# Side-chain changes in a nanobody directed at a Kwoniella ubiquitin-like domain-containing protein

Target sequence: MSGCVDGPTFVEQVRLIFVDKTQNPTHKVWEGCISAYGQLSGIFQRWVDENHPGSPVGQYSFTLDSLQGQPLSGDETCKELDVHSGRKIFAIVWLG

Starting nanobody sequence: QVQLVESGGGLVQAGGSLRLSCAASGSTSGLLNMGWYRQAPGKQRELVAVISSFGLISYADSVEGRSTISSDNAKNTVYLQLSSLKPEDTAVYYCNAKKTYSGNRKDYYDYWGQGTQVTVSS

Folding the sequences together gives this model.
């Protein structure tokens, strides 16, 4: 179960844990919720807005589970990736 | 085209420190980031540290707390200070730069130096 208890009960929500691997982060760990069917780009943008305000989201790379994990473009959904609450997304300086 | 020249590698005792330098020359406009990677025998090349053109920095877990990346934009040079060195840090260290000619990050090119050997004896 996630800690995502918002709004309508018919849409599966996934709680993701963002680990900020940049130097001097506002928050080293940040949690957010997204619909299992929502594209990850939406939560990437929310993470940037709260943790690096004014920074373009394109300045970061996101990976699943570890720094060396599956790169995430933002077009994916948790449903497509079979990602459930409690999974980690690592955010680092864009690496290509 | 960008040319990258690394220096500062060598033999050092465990617990010691080294400072690696990477000087970029040629057409350095459009640089998106510069960074250090390393490759030990029998292992894949791995990130060590990266600095973006606007100063954002990330480190690999294995060197976090023991390394510092910095830049001198006037010299187009990036430095990696390694401290508290361990035998596991033994590797060839490569400088990398990512450059766009279009301004689009998706149209970047990688440039690599030839590498500098770091050997840490126990």
């Amino acid at each position: 179960m996630s800690g995502c208890v918002d709004g309508p009960t018919f849409v599966e929500q996934v709680r993701l844990i963002f680990v900020d691997k940049t130097q001097n982060p506002t928050h080293k760990v940040w949690e957010g919720c997204i619909s299992a069917y929502g594209q990850l780009s939406g939560i990437f943008q929310r993470w940037v807005d709260e943790n690096h305000p004014g920074s373009p989201v394109g300045q970061y790379s996101f990976t699943l589970d570890s720094l060396q994990g599956q790169p995430l473009s933002g077009d994916e959904t948790c449903k497509e990736l079979d990602v459930h609450s409690g999974r980690k997304i690592f955010a680092i300086v864009w690496l290509g | 085209q960008v040319q990258l020249v690394e220096s500062g590698g060598g033999l050092v005792q465990a617990g010691g420190s080294l400072r690696l330098s990477c000087a970029a020359s040629g057409s350095t406009s459009g640089l998106l980031n510069m960074g250090w990677y390393r490759q030990a025998p029998g292992k894949q090349r791995e990130l060590v540290a990266v600095i973006s053109s606007f100063g954002l920095i990330s480190y690999a877990d294995s060197v976090e707390g023991r390394s510092t990346i910095s830049s001198d934009n006037a010299k187009n040079t990036v430095y990696l200070q390694l401290s508290s060195l361990k035998p596991e840090d033994t590797a060839v260290y490569y400088c990398n730069a990512k450059k766009t000619y279009s301004g689009n990050r998706k149209d970047y090119y990688d440039y690599w130096g030839q590498g500098t050997q770091v050997t840490v004896s126990s």

The target is a ubiquitin-like domain-containing protein from Kwoniella, possibly represented here by a single domain. The site includes its strand residues I92 and V93, the loop residues W94, L95 and G96 that follow them, the helical G58 and Q59, and a loop containing K21. The nanobody meets this surface with all three CDRs and part of its framework. Numbering runs sequentially along each chain and follows no antibody scheme.

All structures and outcomes below are computed predictions, not laboratory measurements. Each variant makes one change to the parent sequence, meaning the best design up to that point, and is compared with it.

## L32P

The binder's L32, in CDR1, rests against the target's W94. If it becomes proline, the binder is predicted to bind about equally well. P32 has no persistent target contact, but the binder's T100 now meets W94, which may compensate. The parent sequence stands.

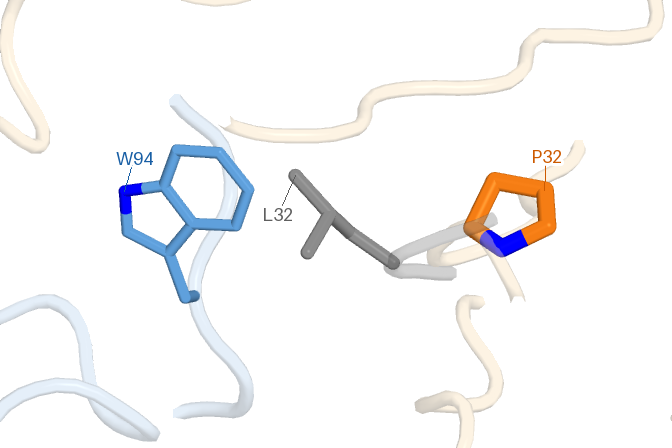
L32P beside the target's W94, with the old side chain in gray, the new one in orange and target residues in blue. These views use one predicted model apiece and draw its polar contacts as dashes; the description keeps to bonds found in a majority of the models.

## V50F

V50, in the binder's CDR2, lies against the target's V93 and L95. All told, the V50F variant is predicted to bind far more weakly. It cannot be placed on the target with confidence, plausibly because an aromatic ring overfills a space suited to valine. V50 stays.

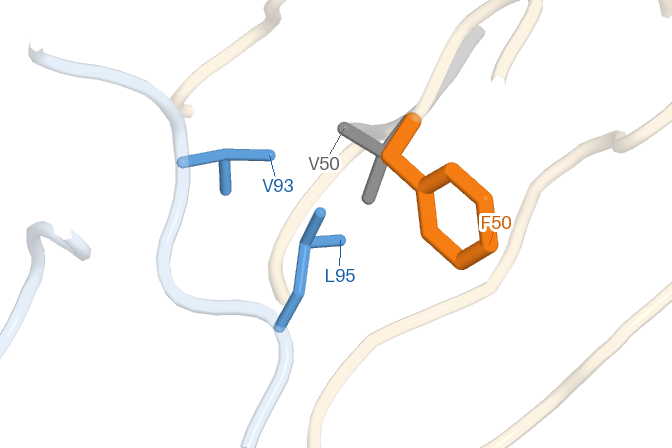
V50F with the target's V93 and L95.

## K98R

The binder's K98, in CDR3, runs along the target's W94, L95 and G96. Changing it to arginine weakens predicted binding. R98 still touches W94 and L95 and hydrogen-bonds to the L95 backbone, but loses G96. The charge is unchanged, so the broader guanidinium group may simply fit less well. Lysine is retained.

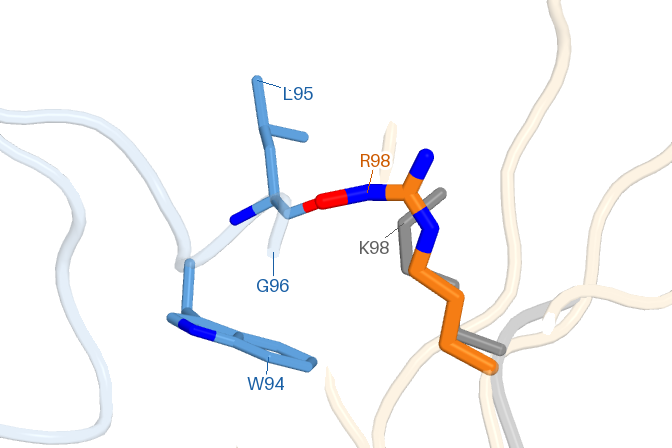
K98R with the target's W94, L95 and G96.

## S58I

S58, in the binder's CDR2, hydrogen-bonds to the backbone of the target's K21 and V93 and touches I92 and V93. In predicted binding, the S58I variant falls far below the parent sequence. No reliable binding arrangement emerges. Isoleucine adds bulk and lacks a hydroxyl, so it probably leaves those backbone groups without a partner. The change is discarded.

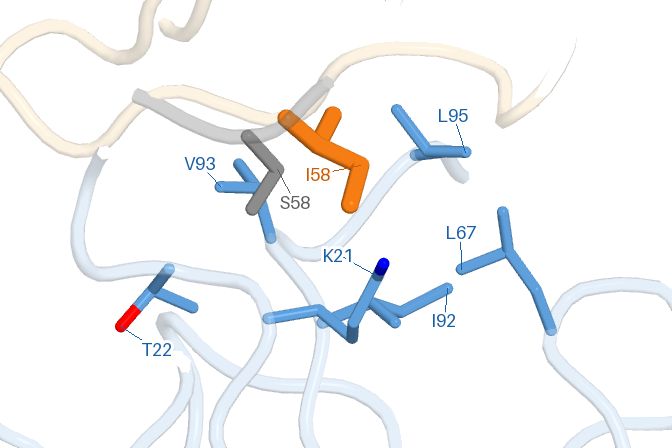
S58I with the target's K21, T22, L67, I92, V93 and L95.

## S52F

The binder's S52, also in CDR2, only grazes the target's Q59 and V93. With phenylalanine here, predicted binding is far weaker than that of the parent sequence, and the complex has no dependable geometry. Serine's light contact apparently does not mean there is room for a ring. S52 remains.

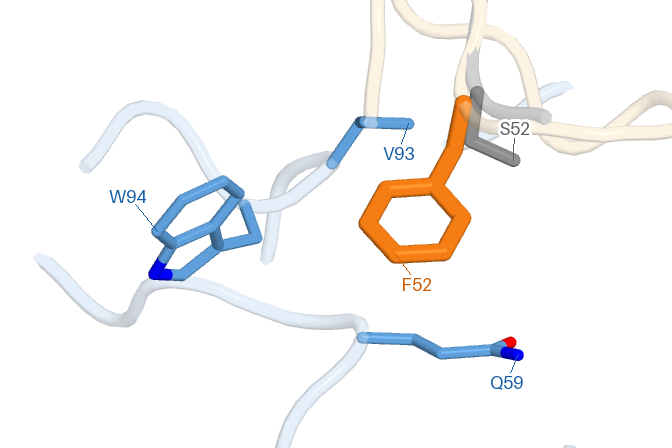
S52F with the target's Q59, V93 and W94.

## S53N

The neighbouring CDR2 residue, S53, has no lasting contact with the target. Judged against the parent sequence, S53N confers essentially no change in predicted binding. Both N53 and the binder's S52 now hydrogen-bond to the target's Q59. Such bonds may gain little when they replace bonds to water, and the change is not adopted.

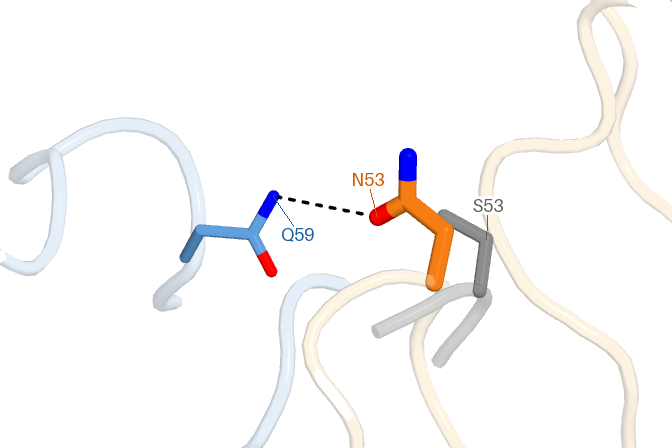
S53N with the target's Q59.

## F54L

F54, in the binder's CDR2, leans on the target's Q59. If it becomes leucine, the binder is expected to bind better. L54 keeps that contact, the binder's S52 hydrogen-bonds to Q59, and its L56 moves from the target's T22 and V93 to Q59. The smaller side chain may let the loop settle around the glutamine. F54L enters the parent sequence.

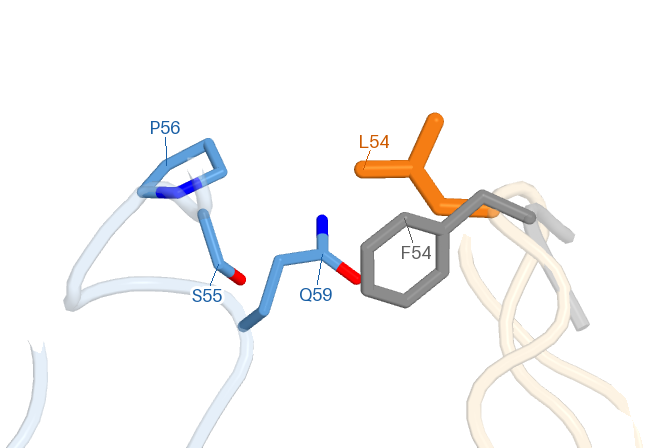
F54L with the target's S55, P56 and Q59.

## L32M

The binder's L32 still lies against the target's W94. Overall, the L32M variant is predicted to bind no differently. Methionine preserves the contact, as suits a hydrophobic residue of similar size. Together with the proline result, this suggests a tolerant position. Leucine is kept.

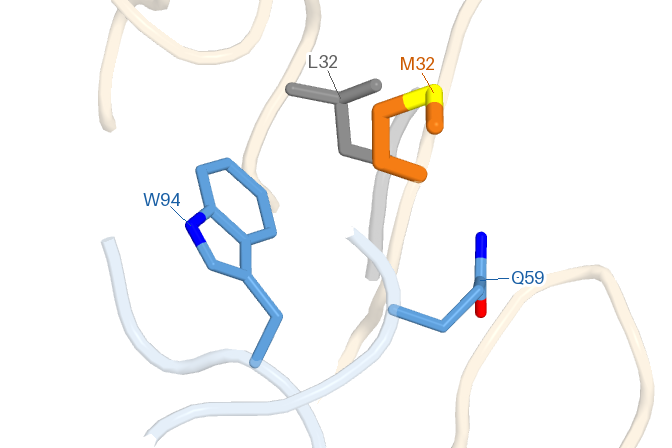
L32M with the target's Q59 and W94.

## R105I

R105, in the binder's CDR3, hydrogen-bonds to the backbone of the target's G58 and lies against G58 and W94. Substituting isoleucine weakens predicted binding. I105 touches both residues but cannot supply the hydrogen bond, and the binder's L56 loses Q59. Nonpolar contact alone seems insufficient here, and arginine stays.

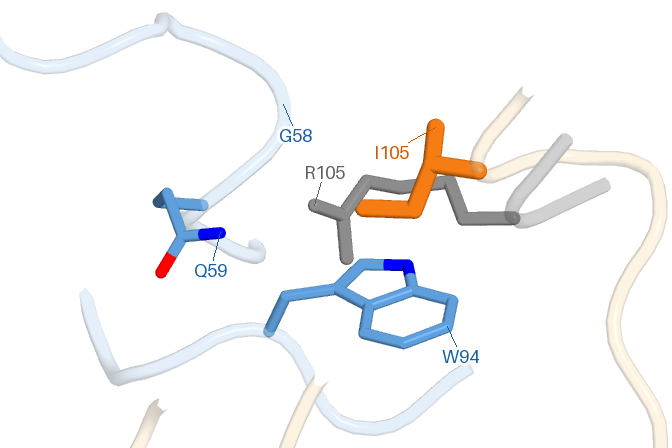
R105I with the target's G58, Q59 and W94.

## S58W

In the current parent sequence, the binder's S58 bonds to the backbone of the target's K21 and V93 and touches V93. The S58W variant's predicted binding falls far short of the parent's. W58 reaches I92, V93 and L95, and the binder's L56 regains V93, but the backbone bonds vanish, as does the salt bridge from the binder's D61 to K21. Extra hydrophobic contact apparently cannot repay these polar losses. The variant is set aside.

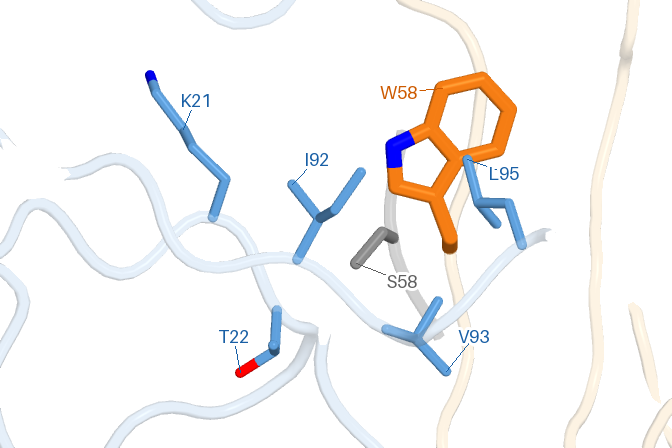
S58W with the target's K21, T22, I92, V93 and L95.

## S52G

Since F54L, the binder's S52 hydrogen-bonds to the target's Q59. With glycine in its place, predicted binding is weaker than that of the parent sequence. G52 merely brushes V93, and the binder's L56 leaves Q59, although its N33 gains contact with W94. The missing hydroxyl and a more flexible loop may both contribute. Serine, small but polar, is retained.

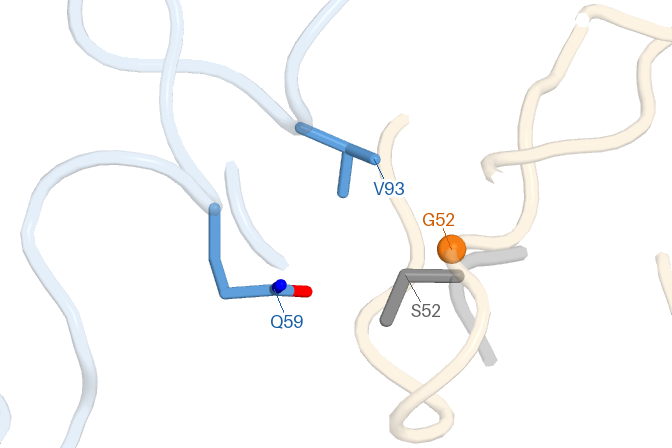
S52G with the target's Q59 and V93.

## S58K

This variant puts lysine in place of the binder's S58, whose hydroxyl bonds to the backbone of the target's K21 and V93. Relative to the parent sequence, S58K greatly diminishes predicted binding, and no trustworthy complex results. Lysine can donate hydrogen bonds, but it is probably too long for this space and brings positive charge near K21. It is not carried forward.

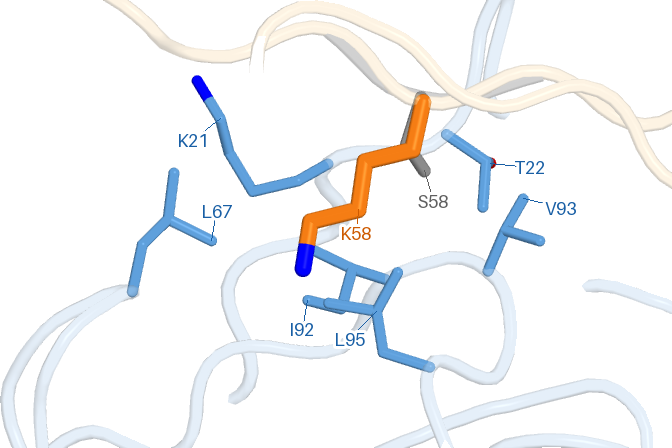
S58K, laid onto the earlier design's pose, with the target's K21, T22, L67, I92, V93 and L95.

## K98Q

The binder's K98 again contacts the target's W94, L95 and G96. If glutamine replaces it, the binder is expected to bind about as well. Q98 trades those contacts for a hydrogen bond to the G96 backbone. The binder's S52 and L56 release Q59, and L56 returns to T22 and V93. Positive charge seems dispensable at position 98, where lysine and glutamine are both slimmer than arginine. The parent sequence is unchanged.

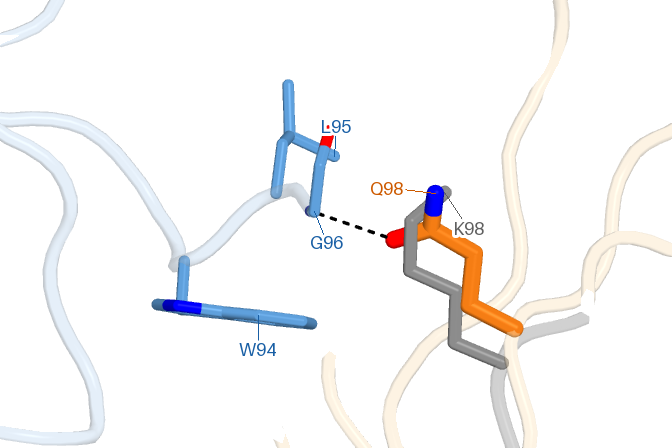
K98Q with the target's W94, L95 and G96.

## S53N in the presence of L54

The binder's S53 still has no stable target contact, but now adjoins leucine. All told, this S53N variant is predicted to bind more strongly. N53 hydrogen-bonds to the target's Q59, just as it did beside F54, so the bond alone does not explain the different outcome. L54 may allow it a more favorable geometry. S53N joins F54L in the parent sequence.

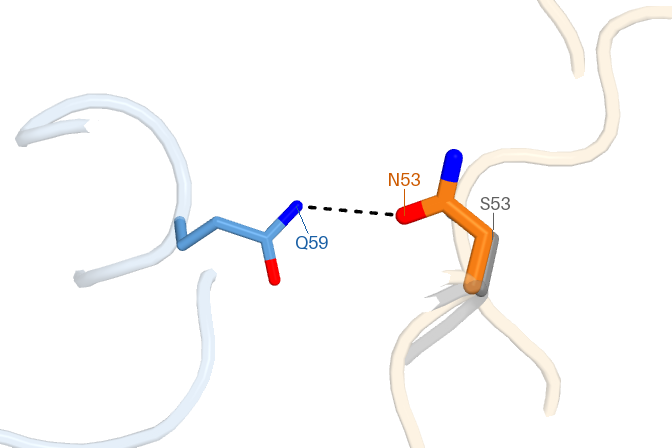
S53N with the target's Q59.

## R105P

The binder's R105 continues to bond to the backbone of the target's G58 while touching G58 and W94. A proline here weakens predicted binding. P105 loses G58 and only skims W94. Like isoleucine, it has no side-chain donor, which points to the G58 hydrogen bond as a likely reason arginine is preferred. R105 is kept.

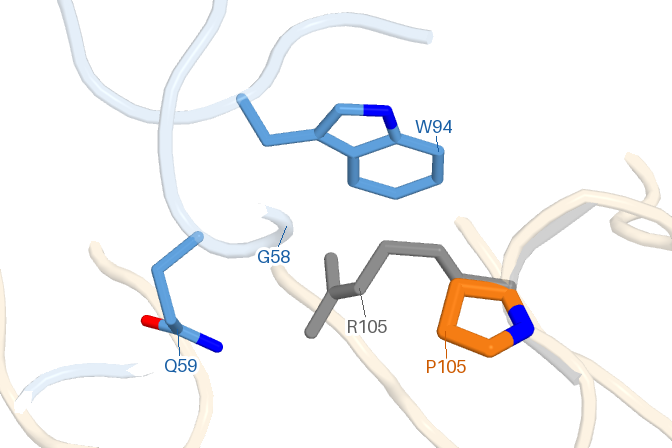
R105P with the target's G58, Q59 and W94.

## S58T

The binder's S58 bonds to the backbone of the target's K21 and V93 and touches I92 and V93. In predicted binding, the S58T variant outperforms the parent sequence. Threonine keeps all these interactions while adding only a methyl group. Nearby, the binder's I57 exchanges its contacts with the target's Q23 for a backbone hydrogen bond to N24, its Y59 meets N24, and its E64 hydrogen-bonds to H27. Keeping the hydroxyl within a slightly fuller side chain may seat this stretch better against the target's loop. The change is adopted.

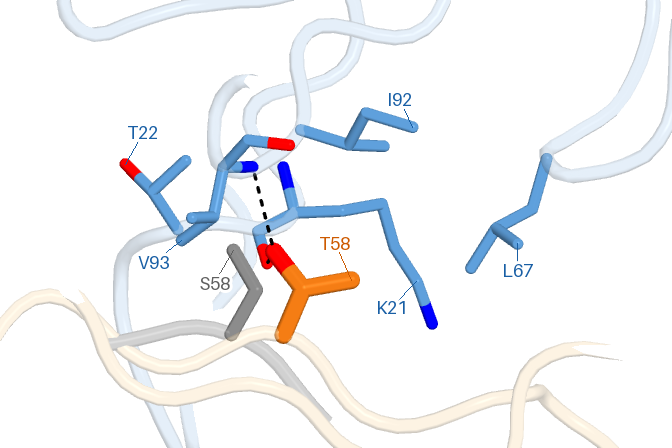
S58T with the target's K21, T22, L67, I92 and V93.

## The design combining S53N, F54L and S58T

The best design overall carries these three CDR2 changes. It is predicted to bind far better than the starting nanobody, and its interface is modelled with confidence.

Final sequence: QVQLVESGGGLVQAGGSLRLSCAASGSTSGLLNMGWYRQAPGKQRELVAVISNLGLITYADSVEGRSTISSDNAKNTVYLQLSSLKPEDTAVYYCNAKKTYSGNRKDYYDYWGQGTQVTVSS

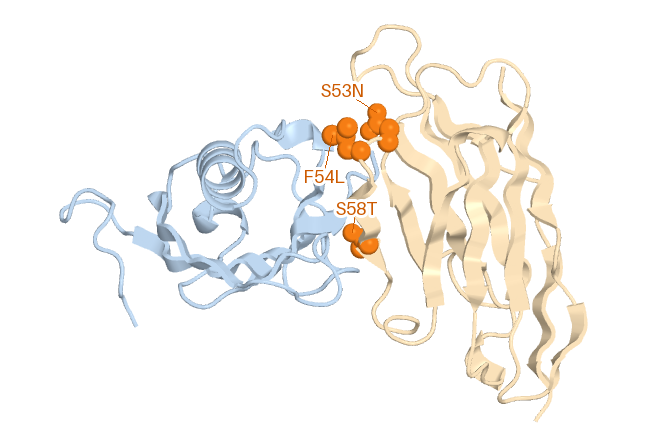
The whole final complex, with the target in pale blue, the binder in pale orange and the side chains that differ from the start as orange spheres.

## What the predictions favor at this site

The target's segment from I92 to G96 carries much of the interface. Against it, the predictions favor a compact hydrophobic residue at binder position 50 and a small hydroxyl-bearing residue at 58, preferably threonine, to bond with the backbone of K21 and V93. Around the target's Q59, they favor serine at 52, leucine at 54 and, alongside that leucine, asparagine at 53. Arginine is preferred at 105, where it reaches both the G58 backbone and W94.

Position 32 tolerates leucine, methionine or proline, and position 98 lysine or glutamine. The binder's D61 and E64 form salt bridges with K21, while its N33, L47 and Y108 engage the segment from W94 to G96, although none of these positions is varied here.

The changes to avoid are aromatic bulk at 50 or 52, glycine at 52, arginine at 98, nonpolar replacements at 105, and large side chains lacking a hydroxyl at 58.